One arginine on the surface of our target, a MarR family transcriptional regulator, draws a small crowd. A loop of the starting binder lies against it, and aspartates reach in from neighbouring helices to pair with its charge. Around it spreads a helical site with many more arginines and a few hydrophobic patches.

The target sequence: MPEDPTPDEVGAALLASVGLLVRRVRQVRVEGGELSEPERSALKQLDRTGPATSSELARQAHITPQAMGATLSALQAAGLIQRRPDSQDGRRKVLSLTDAGARDLQEKRSARTDLLARALAEAFTQDELTHLAAAAPLIRRLAENI

The starting minibinder, 76 residues long: SDNSVVSEEDLEEASKEVIEEYEKETGVKLYPEDLRVLKVAFKAEYKYAREQGANKKEFKKWIKSLIPGVVYVMDL

Modelled complex:
């Protein structure tokens, strides 16, 4: 009877479907092509962990100070970050988000909070939502046992 | 007791605790948008924990493990 899935069948199905889902979430981040990957990474780091020096950002990104300098110059020219004296040590310069940079990232986060809910509301029945909700903790448990 | 099945009060306490622990341990800022997703996800885990008879300690471990994944997806 085909109604009894095997571990191999469930694993393959989840791998394929979850991979597709993550790829689609990334693709909705649309016109991010204006920024290079190092630029996006540095911007997100400043947003999540706060102001930092160029040396700290380079170390965290595992790139040279020269490469990070070019990345930060591009972000500054785009108006997304600014340099300022460190409040703790005025001789030290730190990078931080501008209001424009913070607003851009906040708008993207807001869009992500609604991404899946809108698709689920428009294309799924209540029974299907119930099945998906029950599966979420199992997927978390699967991840913990890999 | 410590081994009783996770309660609704435990849900509220554990949710607050894991968020605070994560921010303190990692230095990562969680924004209101992240927290809205996490709150809903934690409630789904709570329902599962009730069905499994899990205690607060087990439940807390499970929900804390979700935080890095939500941050990752929100930053994609």
């Amino acid at each position: 009877m085909p109604e009894d899935p095997t571990p191999d069948e469930v694993g393959a199905a989840l791998l394929a479907s979850v991979g597709l889902l993550v790829r689609r979430v990334r693709q909705v981040r649309v016109e991010g092509g204006e920024l290079s990957e190092p630029e996006r990474s540095a911007l997100k780091q400043l947003d999540r962990t706060g102001p930092a020096t160029s040396s700290e950002l380079a170390r965290q990104a595992h790139i040279t100070p020269q490469a990070m300098g070019a990345t930060l110059s591009a972000l500054q020219a785009a108006g997304l970050i600014q340099r300022r004296p460190d409040s703790q040590d005025g001789r030290r310069k730190v990078l931080s988000l501008t209001d424009a940079g913070a607003r851009d990232l906040q708008e993207k986060r807001s869009a992500r909070t609604d991404l899946l809910a809108r698709a689920l509301a428009e294309a799924f029945t209540q029974d299907e939502l119930t099945h998906l909700a029950a599966a979420a903790p199992l997927i978390r448990r699967l991840a913990e046992n890999i | 007791s410590d081994n009783s099945v996770v309660s609704e009060e435990d849900l509220e306490e554990a949710s607050k605790e894991v968020i605070e622990e994560y921010e303190k341990e990692t230095g990562v800022k969680l924004y209101p948008e992240d927290l809205r997703v996490l709150k809903v996800a934690f409630k789904a885990e709570y329902k599962y924990a009730r069905e499994q008879g899990a205690n607060k300690k087990e439940f807390k471990k499970w929900i804390k493990s979700l935080i890095p994944g939500v941050v990752y997806v929100m930053d994609l």

Every structure and every effect on binding here comes from a computer prediction, and none is measured. Substitutions are always in the binder, and each variant is compared with the working design, the best one so far.

With tyrosine 48 to methionine, the binder is predicted to hold the target less avidly. Methionine still rests on the target's Pro137 and Leu138 from the binder's second helix, but it loses tyrosine's hydrogen bond to Arg141. Hydrophobic contact alone seems to fall short.

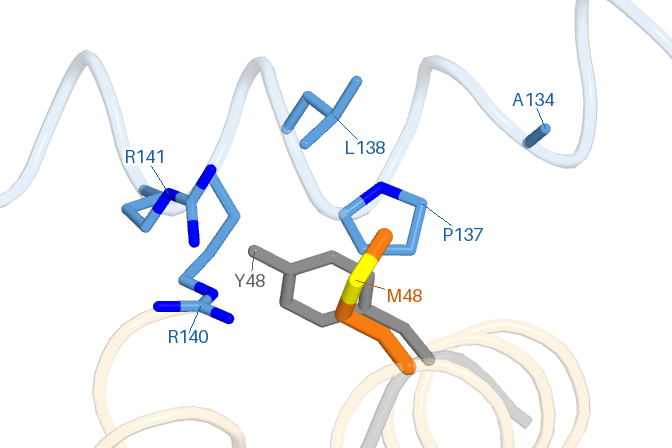
Tyrosine 48 to methionine near target Pro137, Leu138 and Arg141, with the old side chain gray, the new one orange and target residues blue. Dashes in these pictures mark polar contacts in a single prediction; the discussion ignores those that don't recur across predictions.

As a result of tyrosine 31 to asparagine and aspartate 75 to serine, modelled affinity decreases sharply. Beforehand, the loop residue Tyr31 hydrogen bonds to target Asp47, and Asp75, in the third helix, forms a salt bridge with that crowded target arginine, Arg48. The variant cannot be placed reliably on the target, and neither substitution can be blamed alone.

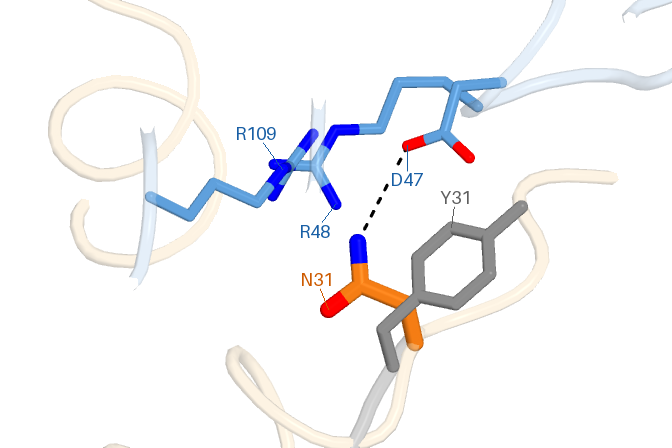
Tyrosine 31 to asparagine, with target Asp47, Arg48 and Arg109.

As I read the prediction, serine 65 to asparagine with valine 71 to arginine is a loss for binding. Position 65 keeps its hydrogen bond to target Glu144, but position 71 loses touch with target Arg48, as do the binder's Val28 and Lys29. Repulsion between the arginines is plausible, though the substitutions are not tested separately.

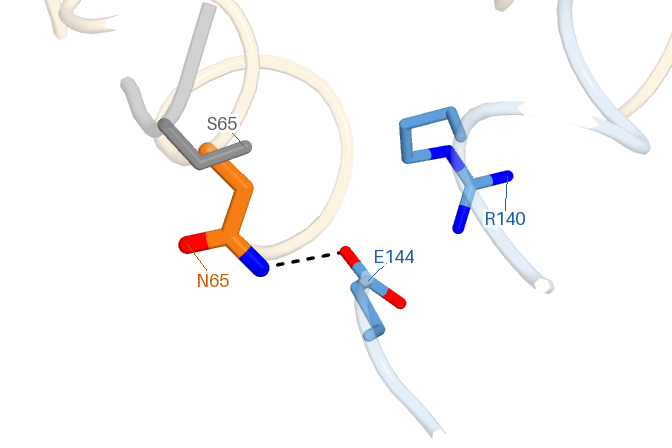
Serine 65 to asparagine, with target Arg140 and Glu144.

For aspartate 75 to glutamine, expected affinity is essentially unaltered. Glutamine gives up the salt bridge to target Arg48, stays against Lys44 and makes backbone hydrogen bonds to Arg26 and Arg112. These may offset the lost charge pair. The working design keeps aspartate.

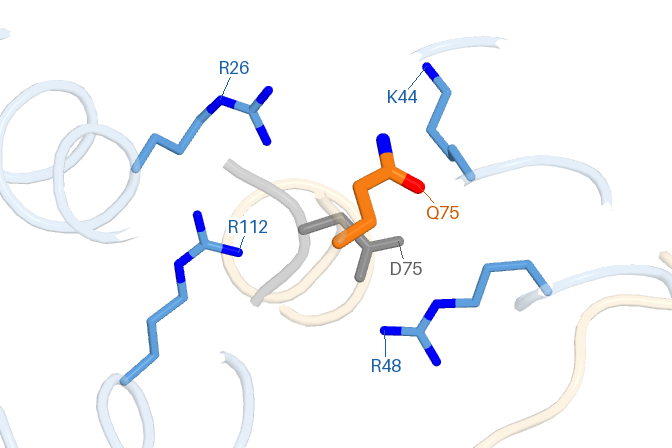
Aspartate 75 to glutamine among target Arg26, Lys44, Arg48 and Arg112.

Predicted affinity for the variant with valine 28 to tryptophan and methionine 74 to aspartate goes far down. Val28 normally leans on target Arg48, and Met74 on target Arg109 and Thr113. Added bulk or lost hydrophobic packing could be responsible, but no dependable complex emerges to tell us.

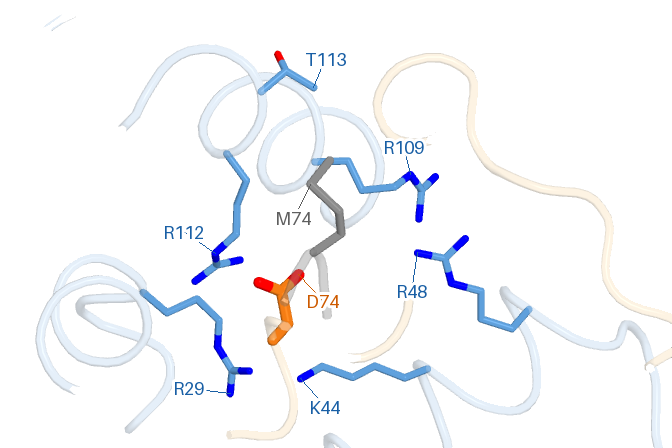
Methionine 74 to aspartate, overlaid on the earlier design's pose near target Arg109, Arg112 and Thr113.

Computed binding strength with tyrosine 48 to histidine and glutamine 52 to histidine seems lower than for the working design. His48 reaches target Pro137 but misses Leu138 and Arg141, while position 52 only grazes Arg141 either way. The shorter ring at 48 is the likelier cause.

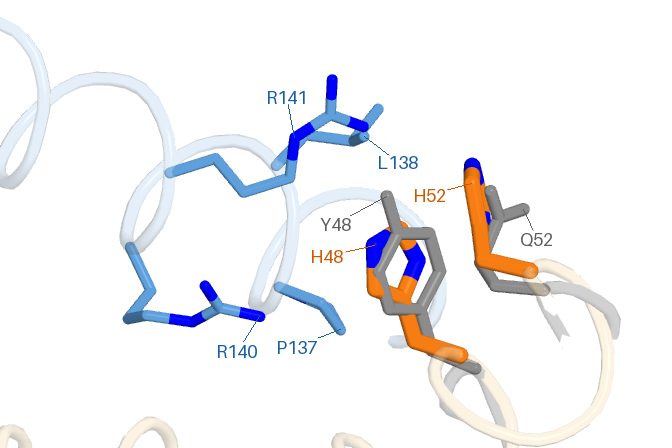
Tyrosine 48 to histidine and glutamine 52 to histidine, with target Pro137, Leu138 and Arg141.

With tryptophan 62 to glutamate and aspartate 75 to tyrosine, the binder is expected to bind far less avidly. The pair removes a broad ring lying on target Arg140 and a charge paired with target Arg48. The resulting arrangement is too uncertain to interpret.

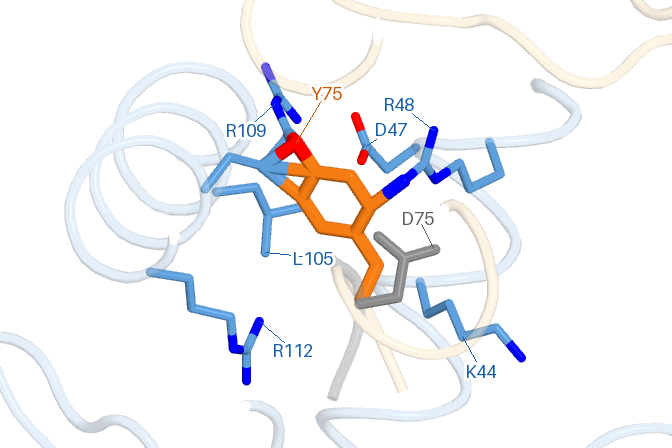
Aspartate 75 to tyrosine, with target Lys44, Asp47, Arg48 and Arg109.

As a result of glutamate 33 to arginine, predicted affinity decreases. This second-helix position keeps its hydrogen bond to target Ser110 but loses Gln106 and Thr113, and the binder's Tyr31 and Met74 slip off target Arg109. A long, positive side chain may be unsettling that arginine.

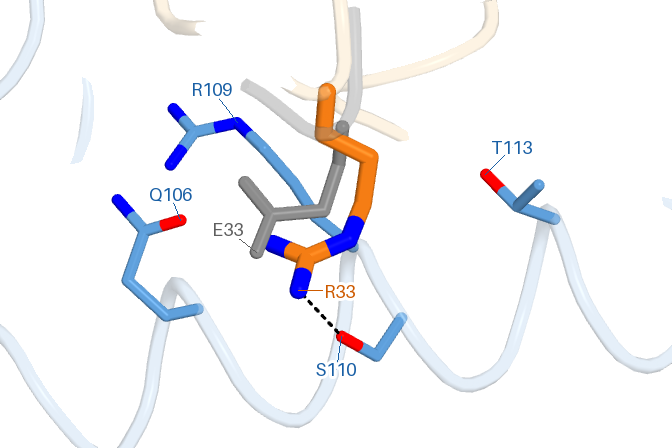
Glutamate 33 to arginine, with target Gln106, Arg109, Ser110 and Thr113.

The way I see it, leucine 66 to tyrosine is a gain for predicted binding. Both side chains lie against target Arg140 from the third helix, but tyrosine adds a hydrogen bond to the backbone of target Ala136. Its ring probably also suits arginine's flat face. Tyr66 joins the working design.

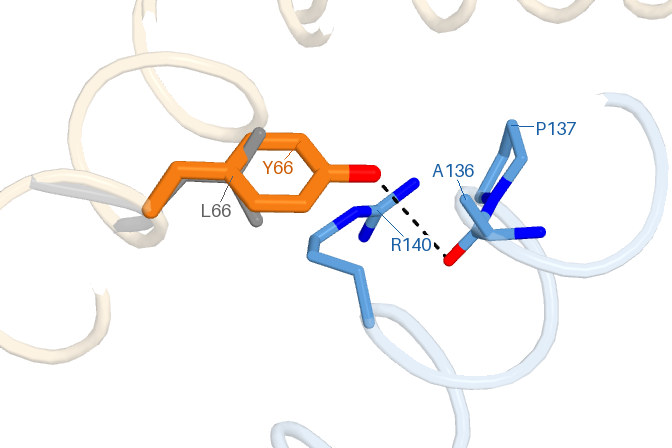
Leucine 66 to tyrosine, with target Ala136, Pro137 and Arg140.

For aspartate 2 to asparagine with alanine 44 to asparagine, modelled affinity is improved. Position 2 has no lasting contact before or after. Ala44 merely brushes the target, whereas Asn44 settles against its Ala133 and hydrogen bonds to the backbone there. The binder's Asp75 also gains a salt bridge to target Arg109 as Glu33 loses its own. Asn44 is the likelier contributor, but it is not tested alone, and both substitutions carry forward.

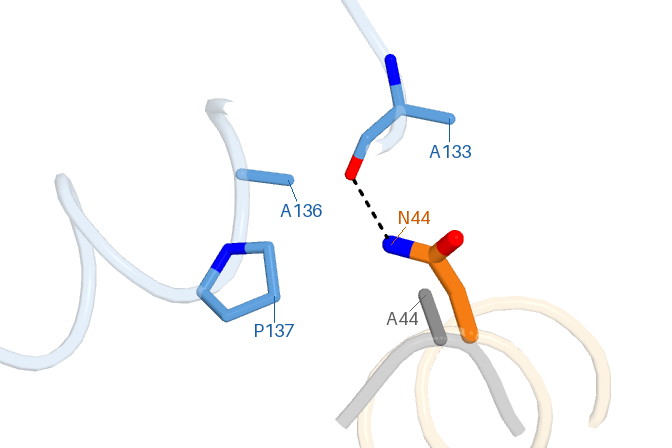
Alanine 44 to asparagine, with target Ala133, Ala136 and Pro137.

Predicted affinity for the variant with tyrosine 31 to histidine and lysine 47 to arginine goes up. His31 preserves tyrosine's hydrogen bonds to the side chain and backbone of target Asp47, and binder position 47 makes no consistent contact in either form. The contacts do not explain the gain. Both substitutions are kept.

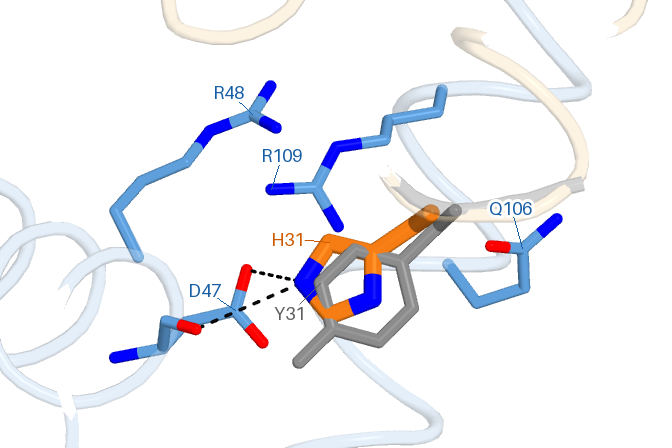
Tyrosine 31 to histidine, with target Asp47, Arg48 and Arg109.

Computed binding strength with histidine 31 to asparagine and valine 73 to isoleucine seems lower than for the working design. Asn31 still hydrogen bonds to target Asp47 and now touches Arg109, but loses both the bond to Asp47's backbone and the packing against it. Ile73 meets target Val22, while the binder's Leu76 leaves target Val25. Either shift could matter.

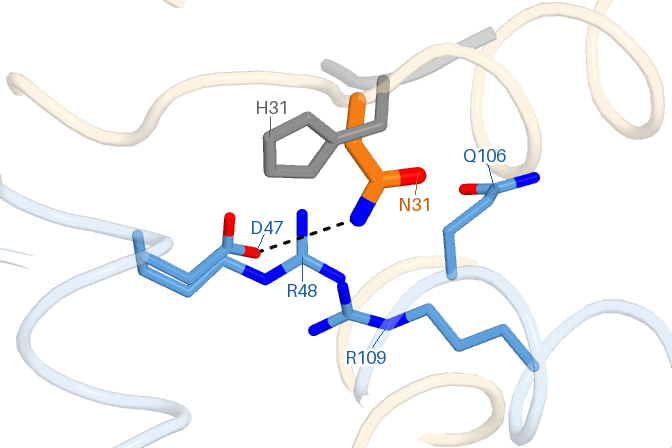
Histidine 31 to asparagine, with target Asp47, Arg48 and Arg109.

With aspartate 75 to tyrosine on its own, the binder is predicted to bind much less avidly. Tyrosine hydrogen bonds to target Asp47 and Arg109, but the salt bridges to Arg48 and Arg109 vanish, and the binder's Lys29 and Leu76 lose contacts too. Since neutral glutamine is tolerated in the starting design, the ring's bulk probably matters beyond the missing charge.

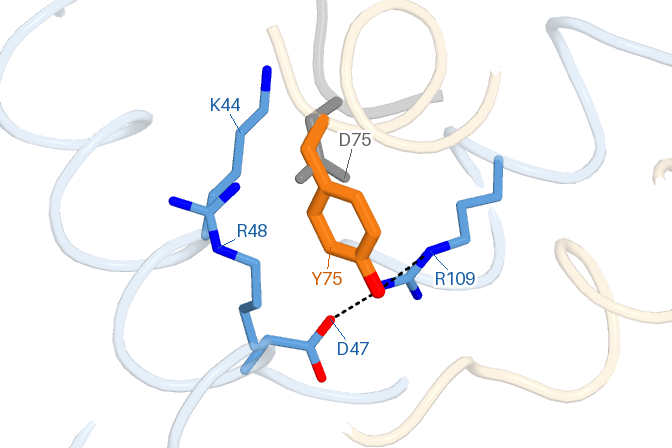
Aspartate 75 to tyrosine among target Lys44, Asp47, Arg48 and Arg109.

As a result of glutamate 45 to leucine, expected affinity decreases. Leucine sits against target Pro137 and Arg140 but cannot reproduce glutamate's salt bridge to the latter, and the binder's Ser65 loses its bond to target Glu144. Charge pairing appears more useful here than extra hydrophobic surface.

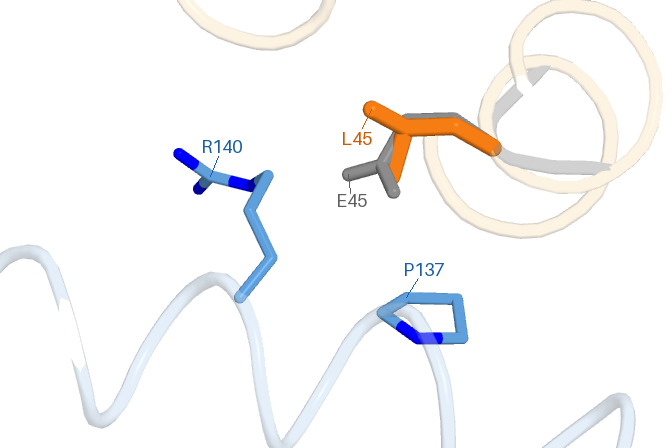
Glutamate 45 to leucine, with target Pro137 and Arg140.

To my eye, tyrosine 48 to aspartate with tyrosine 66 to aspartate is a large loss for modelled binding. Asp66 forms a salt bridge with target Arg140, but Asp48 hardly reaches target Pro137 and loses Leu138 and Arg141. The binder's Asn44 also comes away from target Ala133. A new charge pair apparently cannot make up for the rings.

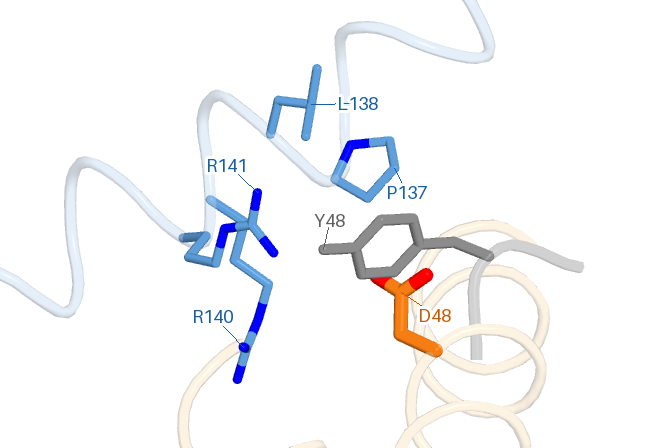
Tyrosine 48 to aspartate, with target Pro137, Leu138, Arg140 and Arg141.

For tyrosine 48 to glutamate, predicted affinity is badly compromised. Glutamate touches target Pro137 but loses Leu138 and Arg141, forming no salt bridge despite the nearby arginines. This spot seems to call for a hydrophobic ring with a polar tip.

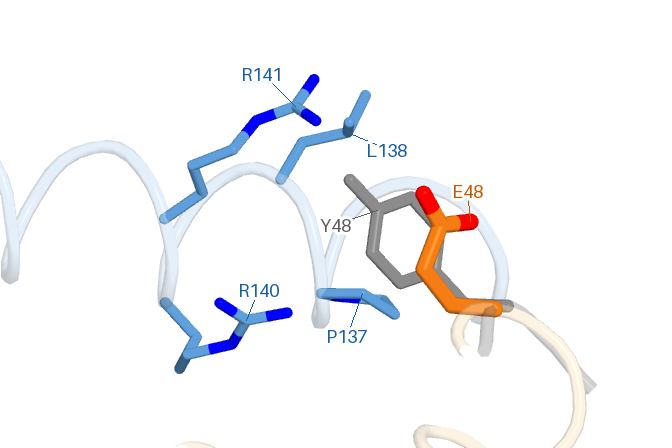
Tyrosine 48 to glutamate, with target Pro137, Leu138, Arg140 and Arg141.

The best design overall combines aspartate 2 to asparagine, tyrosine 31 to histidine, alanine 44 to asparagine, lysine 47 to arginine and leucine 66 to tyrosine. It is predicted to bind far better than the start, with a confidently modelled interface.

Its sequence: SNNSVVSEEDLEEASKEVIEEYEKETGVKLHPEDLRVLKVAFKNEYRYAREQGANKKEFKKWIKSYIPGVVYVMDL

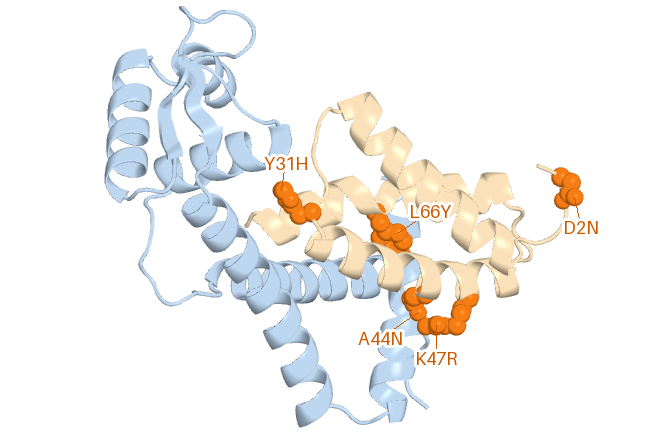
The whole final complex, with the target pale blue, the binder pale orange and side chains that differ from the start as orange spheres.

Along the target's helix from Ala133 to Glu144, the predictions favor rings supported by polar partners. Binder position 48 does best as tyrosine, covering target Pro137 and Leu138 while bonding to Arg141. The binder's Trp62, Tyr66 and acidic Glu45 gather around target Arg140, and its Asn44 finds the target's backbone.

Around the target's Asp47, Arg48 and Arg109, they favor a binder with a hydrogen-bonding ring at 31, glutamate over arginine at 33, and a modestly sized polar residue at 75. The best design also retains Asp34 and the hydrophobic Val28, Val71 and Met74, though none is tested alone. The changes to avoid, by these predictions, are swapping Tyr48 for an acid, trading Glu45's charge for hydrophobic contact, bringing arginines up to the target's Arg48 or Arg109, and putting a bulky ring at binder position 75.